Q: The target is a Fur family transcriptional regulator from Burkholderiales: MRRTLATRAVLGLFLANPQGTLSHAQALASLTARGLDINRVTLYRLLDRLAACGVLQRHADDGARTWRYGLADTGEGTAPRFECDACHRQFRLTEASAPTQAVASDLFRTLAGLGHQGLRVDVSIHGTCASCVPGADAGGEPLP

The starting minibinder is: SEERFERIWEEELSESFLLLLEYFARRFRREKSRDSREVRRRLREIRRAKTRKEVERLVRKAARAMRKVDPGIERFFRRFVRGFMRFMMALISP

Predicted starting complex, target first:
Amino acid sequence: MRRTLATRAVLGLFLANPQGTLSHAQALASLTARGLDINRVTLYRLLDRLAACGVLQRHADDGARTWRYGLADTGEGTAPRFECDACHRQFRLTEASAPTQAVASDLFRTLAGLGHQGLRVDVSIHGTCASCVPGADAGGEPLP
Amino acid sequence: SEERFERIWEEELSESFLLLLEYFARRFRREKSRDSREVRRRLREIRRAKTRKEVERLVRKAARAMRKVDPGIERFFRRFVRGFMRFMMALISP
Repeated sequence: MRRTLATRAVLGLFLANPQGTLSHAQALASLTARGLDINRVTLYRLLDRLAACGVLQRHADDGARTWRYGLADTGEGTAPRFECDACHRQFRLTEASAPTQAVASDLFRTLAGLGHQGLRVDVSIHGTCASCVPGADAGGEPLP
Repeated sequence: SEERFERIWEEELSESFLLLLEYFARRFRREKSRDSREVRRRLREIRRAKTRKEVERLVRKAARAMRKVDPGIERFFRRFVRGFMRFMMALISP
């Protein structure tokens, strides 16, 4: 496969789902489903090169003992990262993005008034995800 | 080897970089503000650039326009373009 075709195909996978991550196997499966016959070693090296250059980020997935790749901070604002203490899955809470952005804006306004510049906020939340909560079928609305 | 850079740049830019530019243009299509229109205009200018210096100059102009609308998207755009340029430079150099 030509390098330009493979690069475009890989970037297309991640740009189609900017908040998602893919393992090596998932990326290969997705490209194969599109009819692209790419060598596994070639794909691994391309993903690693894109991560080394800062286009992608690579994270260890300790639960699956593999690497996962995703876009660097996509500017979806301040969507918090959630990590479940029970199942250890990590995901972005996109529905919390607006409330988090509102709080961050208030903080930034105050800090800018004190002369601070270049402000960034990153929010990480730890807890029990809705699927791991005991009694999740008890009559309340599920959390996001 | 600027000739090799230009050839690889055109091949990678016309396919991979256009996906990037389209992604960012879509992020600003929903807003009808003057500032969002400026962002889209600057992104269209990048599509026509032919040299590394012109791309870098136009990316800075587009990023400044993005900052007026959404500083988070501006940071992502700058990071993505920087990473893509590093990727391109690695293809040119051993």

A: All structures, and all verdicts on whether a change helps or harms binding, are computed rather than measured.

Q: What happens with the binder replacements Ala90 to Ser and Pro94 to Asp?

A: This mutant is predicted to bind more tightly and becomes the current lead. Neither old residue, at the binder's C-terminal end, held a steady contact. Now Ser90 hydrogen-bonds to target Arg49, and Asp94 forms a salt bridge with it. Engaging that positive charge probably helps, though the credit cannot be divided.

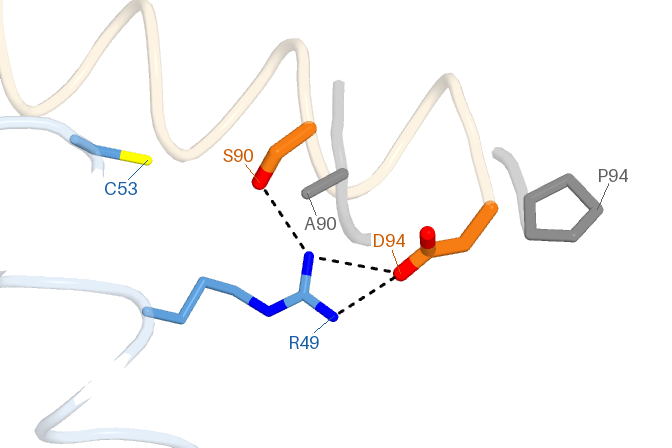
Ala90 to Ser and Pro94 to Asp near target Arg49 and Cys53, with old side chains gray, new ones orange and target residues blue. These views use one predicted model apiece and draw its polar contacts as dashes; the text follows the consensus of the predictions, so the two can differ.

Q: And Leu19 to Glu with Phe76 to Asn?

A: The pair is predicted to weaken binding sharply, so the current lead stays. In helix 1, Leu19 lay against target Arg8, Leu11 and Leu15; Glu19 keeps only Leu15. In helix 4, Phe76 rested on target Asp73, while Asn76 hydrogen-bonds to its backbone and touches Thr74. The binder shifts, and its Ser16 loses a backbone hydrogen bond to target Arg8. Putting a charge beside leucines and removing a ring could both be costly.

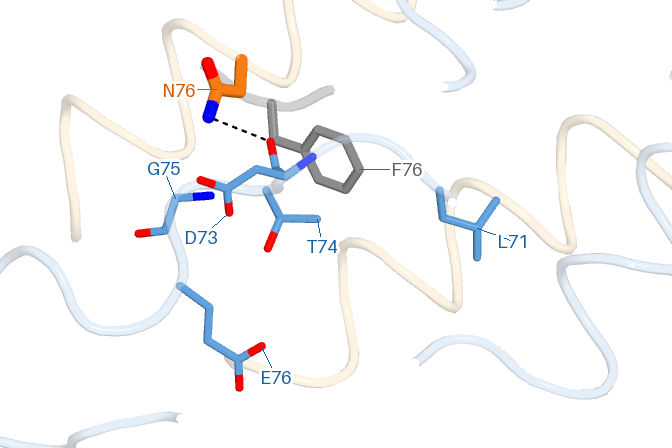
Phe76 to Asn beside target Asp73 and Thr74.

Q: What about Leu13 to Met and Leu20 to Ile, both in helix 1?

A: Tighter binding is predicted, and this becomes the current lead. Leu13 touched target Thr7 and made a backbone hydrogen bond to Thr4, whereas Met13 has no lasting contact. Leu20 only grazed target Leu15, but Ile20 settles against Leu11. That hydrophobic fit may outweigh the losses, although neither replacement is tested alone.

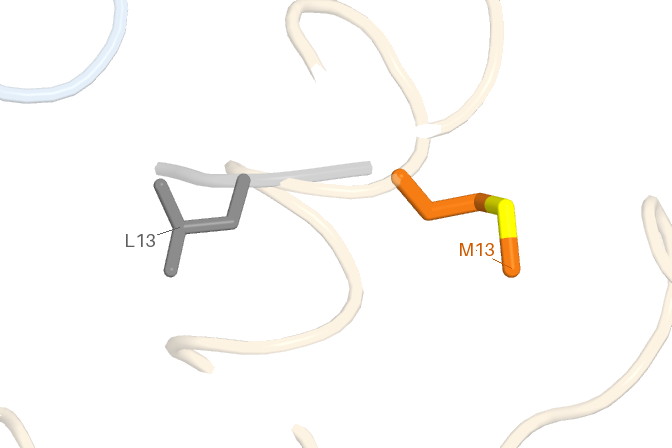
Leu13 to Met, with the old binder laid onto the new pose and no target residue close enough to draw.

Q: How do Tyr23 to Phe and Asp70 to Ser fare?

A: Predicted binding is essentially unchanged, and neither is kept. Phe23 covers target Leu15 and Pro18 as tyrosine did, suggesting the hydroxyl is dispensable. Ser70, in a loop, gives up the salt bridge to target Arg92 at no evident cost.

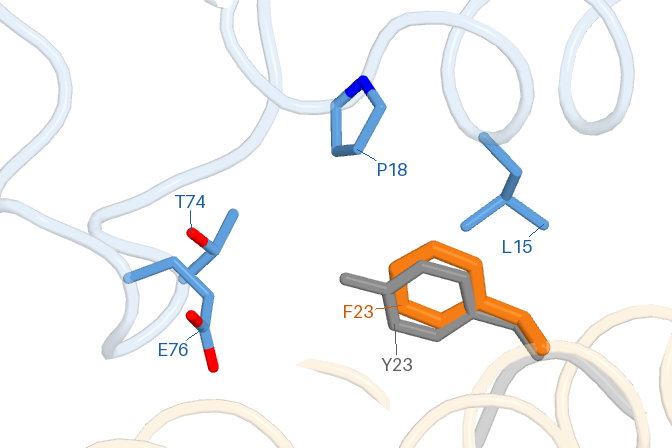
Tyr23 to Phe near target Leu15 and Pro18.

Q: Suppose Tyr23 to Phe comes with Phe76 to Leu instead?

A: That mutant is predicted to bind more weakly and is dropped. Phe23 again keeps its contacts. Phe76 spanned target Asp73 and Thr74, but Leu76 reaches only Thr74. Binder Ile20 also leaves target Leu11, and binder Arg27 loses its salt bridge to Glu76. Since Phe23 was tolerated before, the lost ring at 76 is the likelier cause.

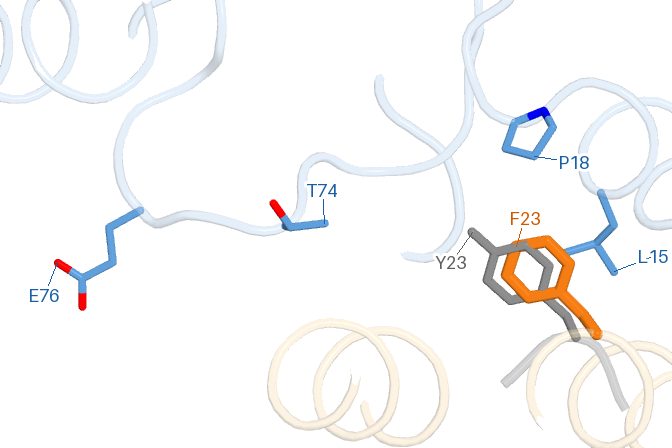
Tyr23 to Phe beside target Leu15, Pro18 and Thr74.

Q: What follows from Trp9 to Phe and Phe80 to Leu?

A: Binding is predicted to stay about level, leaving the current lead in place. Position 9 has no regular target contact either way. Phe80, in helix 4, covered target Leu15, Val55 and Leu71; leucine retains just Val55. Binder Met13 gains contact with target Thr4 and Thr7, perhaps compensating.

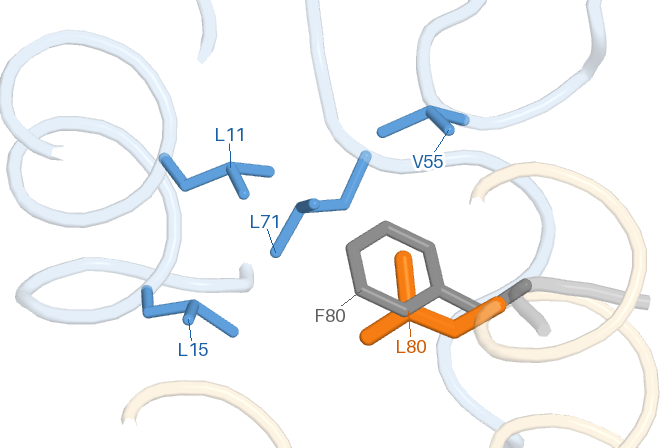
Phe80 to Leu among target Leu11, Leu15, Val55 and Leu71.

Q: And Arg79 to Thr alongside Phe80 to Leu?

A: The prediction shows no real change, so the current lead stands. Arg79 hydrogen-bonded to the backbone of target Asp73; Thr79 simply leans on that residue, while binder Arg75 gains a salt bridge to it. Leu80 only skims the patch phenylalanine covered, yet a smaller hydrophobic residue again seems acceptable.

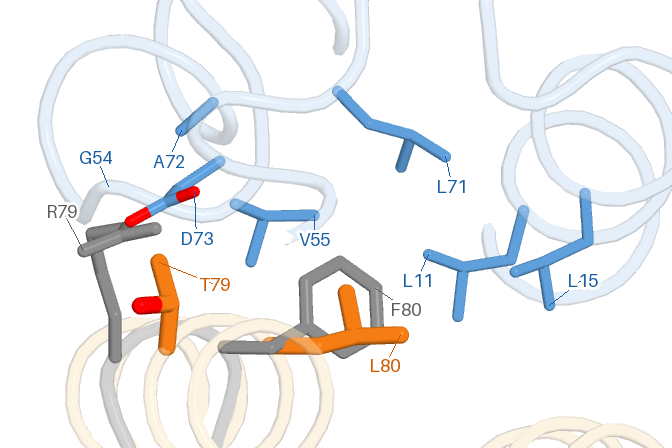
Arg79 to Thr and Phe80 to Leu near target Leu15, Val55, Leu71 and Asp73.

Q: What do Ser16 to Ala and Phe76 to Leu do?

A: They are predicted to weaken binding and are discarded. Without a hydroxyl, Ala16 trades the hydrogen bond to target Arg8's backbone for contact with Thr7 and Arg8. Leu76 again loses target Asp73, and the binder shifts. Binder Ile20 and Arg27 lose the same partners as in the earlier Leu76 mutant, which points toward position 76 without clearing Ala16.

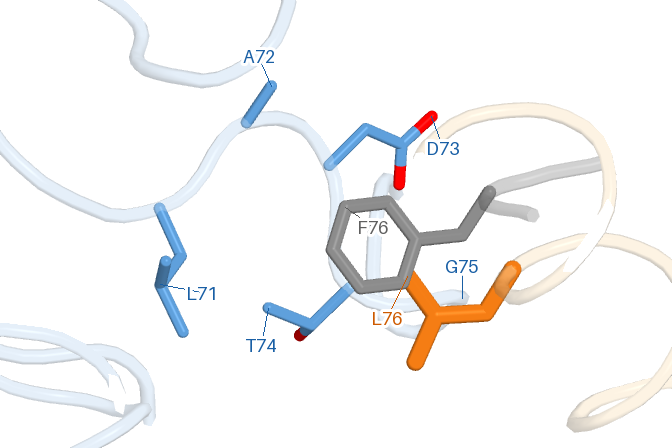
Phe76 to Leu beside target Asp73 and Thr74.

Q: How about Glu12 to Val with Phe80 to Gly?

A: This mutant is predicted to bind far more weakly and is set aside. Glu12, in helix 1, rested on target Thr4, which valine hardly reaches. Gly80 abandons target Leu15, Val55 and Leu71, and binder Ile20 loses Leu11. Glycine leaves that hydrophobic patch uncovered and tends to destabilize helices, plausibly explaining why it fares worse than leucine, though Val12 may contribute.

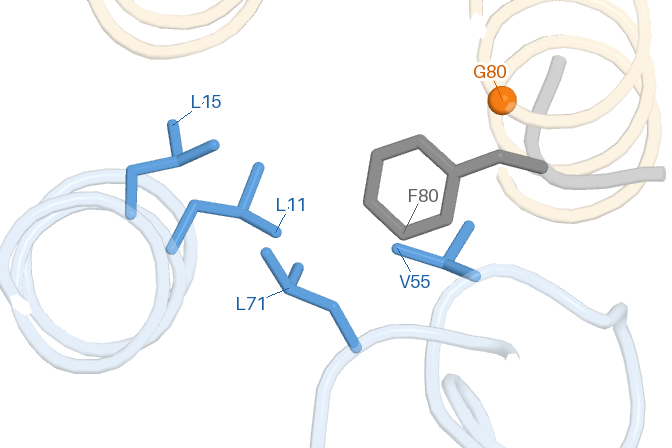
Phe80 to Gly facing target Leu15, Val55 and Leu71.

Q: What comes of Asp70 to Ser and Gly83 to Asp?

A: Predicted binding holds roughly steady, and the current lead remains. Ser70 again forfeits the bridge to target Arg92. Gly83, in helix 4, only brushed target Cys53, Gly54 and Val55; aspartate sits against them, so there seems to be room for a side chain.

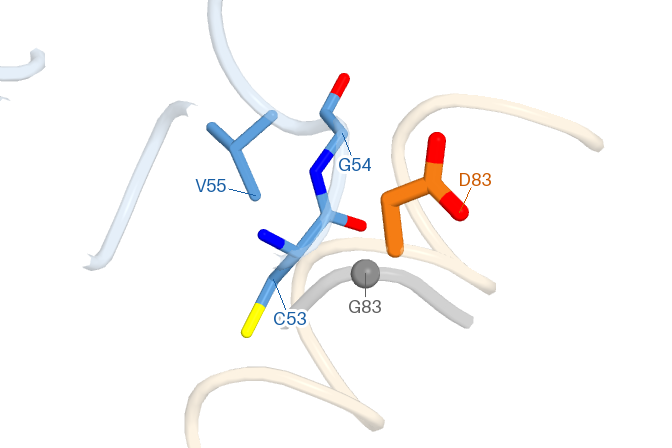
Gly83 to Asp beside target Cys53, Gly54 and Val55.

Q: And Glu15 to Gln with Glu31 to Asp?

A: No clear difference in binding is predicted, so neither is adopted. Gln15, in helix 1, still touches target Arg8 but loses glutamate's backbone hydrogen bond to it and the contact with Thr4. The shorter Asp31, in a loop, loses the salt bridge to target Arg81. These interactions appear expendable.

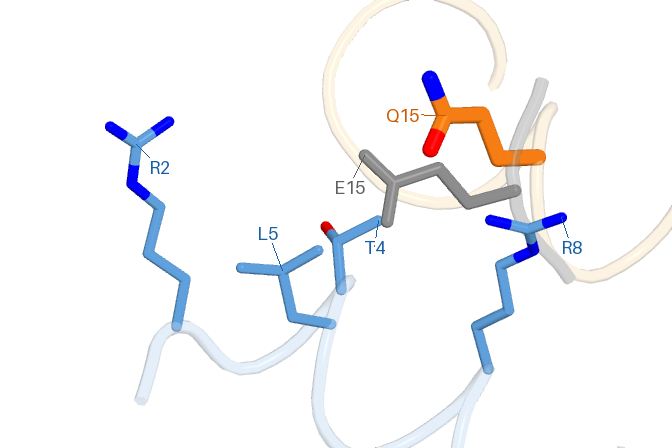
Glu15 to Gln near target Thr4 and Arg8.

Q: What if Glu31 to Phe accompanies Asp70 to Ser?

A: The mutant is predicted to bind about as tightly as the current lead, which stays. The salt bridges to target Arg81 and Arg92 both vanish, and neither new residue finds a steady partner. Exposed charge pairs often add little because water competes for them, which may apply here.

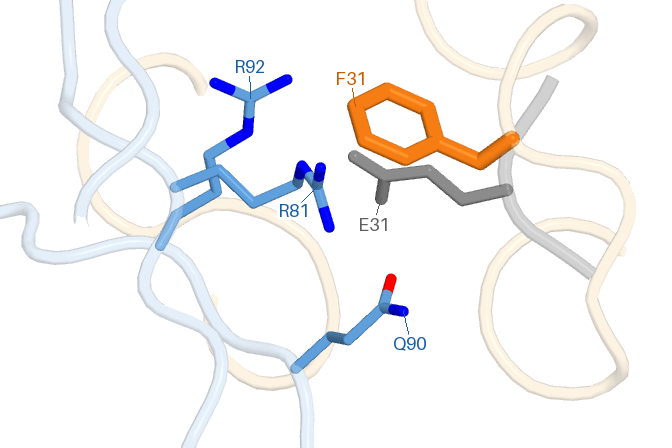
Glu31 to Phe near target Arg81 and Arg92.

Q: What is the effect of Tyr23 to Glu and Pro71 to Val?

A: Weaker binding is predicted, so both are left behind. Glu23 keeps target Leu15 but loses Pro18, while position 71, in helix 4, has no steady contact before or after. A charge probably suits that nonpolar surface less than a ring does, though Val71 could affect the fold.

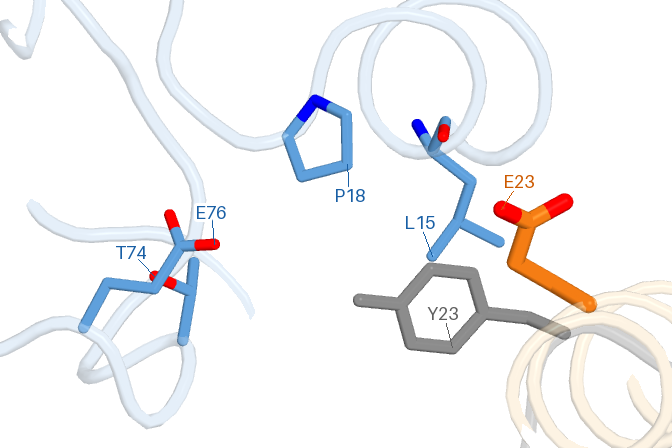
Tyr23 to Glu near target Leu15 and Pro18.

Q: How do Lys32 to Tyr and Ser90 to Thr compare?

A: They leave predicted binding much the same and are not retained. Loop residue Lys32 had no stable partner; tyrosine lies against target Arg92 and Thr94 without evident benefit. Ser90 only grazes target Arg49 and Cys53 in the current lead, as does threonine.

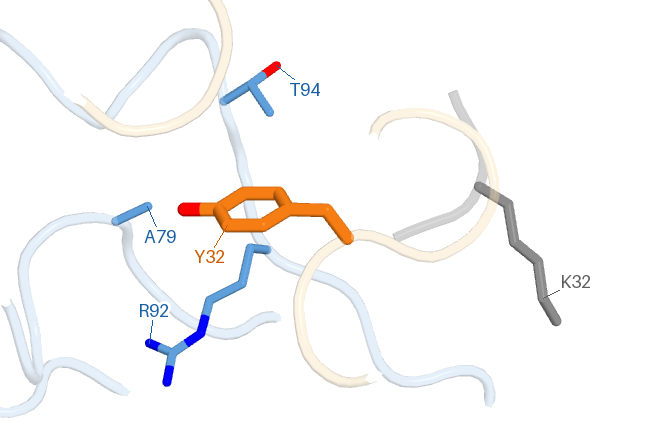
Lys32 to Tyr near target Arg92 and Thr94, with the old binder laid onto the new pose.

Q: And Glu31 to Asp with Leu91 to Tyr?

A: Binding is predicted to be comparable, so the current lead holds. Asp31 again drops the bridge to target Arg81. Leu91, in helix 4, lay along target Arg3; the larger tyrosine also reaches Arg49, with no net gain.

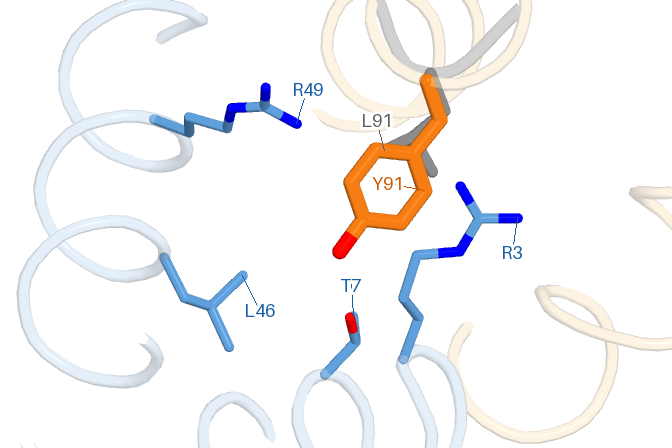
Leu91 to Tyr near target Arg3 and Arg49.

Q: What about Val69 to Ala and Leu91 to Ile?

A: Little changes in predicted binding, and neither is carried forward. Alanine removes a glancing contact between helix 3 and target Arg92. Isoleucine meets target Arg3 just as its isomer leucine did.

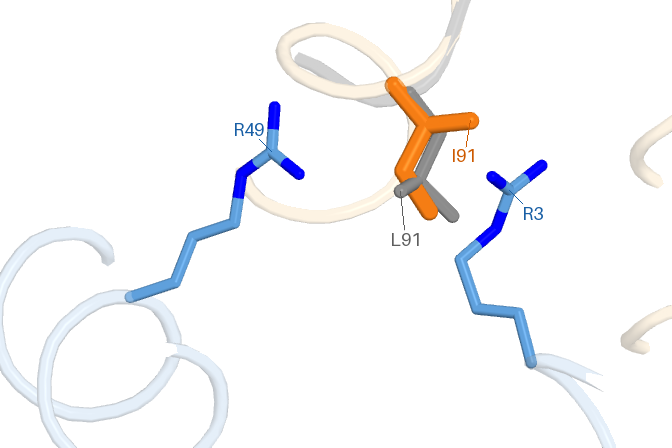
Leu91 to Ile near target Arg3 and Arg49.

Q: Which design comes out best overall?

A: The one carrying Leu13 to Met, Leu20 to Ile, Ala90 to Ser and Pro94 to Asp. It is predicted to bind more tightly than the start, with a confidently modelled interface: SEERFERIWEEEMSESFLLILEYFARRFRREKSRDSREVRRRLREIRRAKTRKEVERLVRKAARAMRKVDPGIERFFRRFVRGFMRFMMSLISD

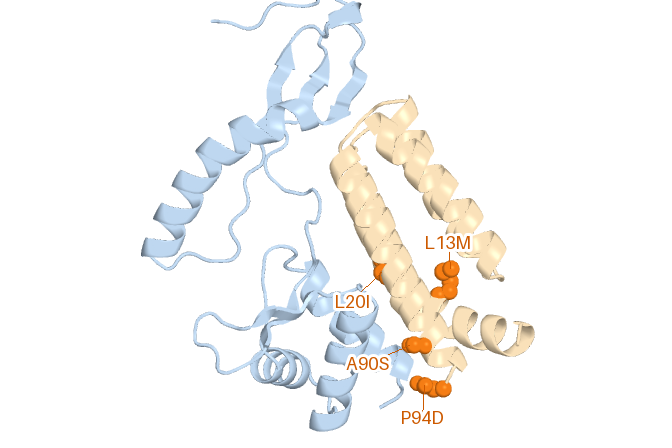
The final complex, with the target pale blue, the binder pale orange and side chains that differ from the start as orange spheres.

Q: What does this target want from a binder?

A: The predictions favor a hydrophobic face on helices 1 and 4. Binder Leu19, Ile20, Phe80 and Phe84 cover the patch around target Leu11 and Leu15, while binder Phe87 meets target Leu46 and Leu50; Phe84 and Phe87 were never varied. Position 23 suits an aromatic ring, 76 appears to prefer phenylalanine, 80 accepts phenylalanine or leucine, and 91 takes several bulky side chains.

Around that face, the predictions favor keeping Ser16 for target Arg8's backbone and a polar, acidic end, Ser90 and Asp94, near target Arg49. The loop salt bridges from 31 and 70 look optional. Judging from paired replacements, avoid negative charges at 19 and 23, smaller residues at 76 and glycine at 80.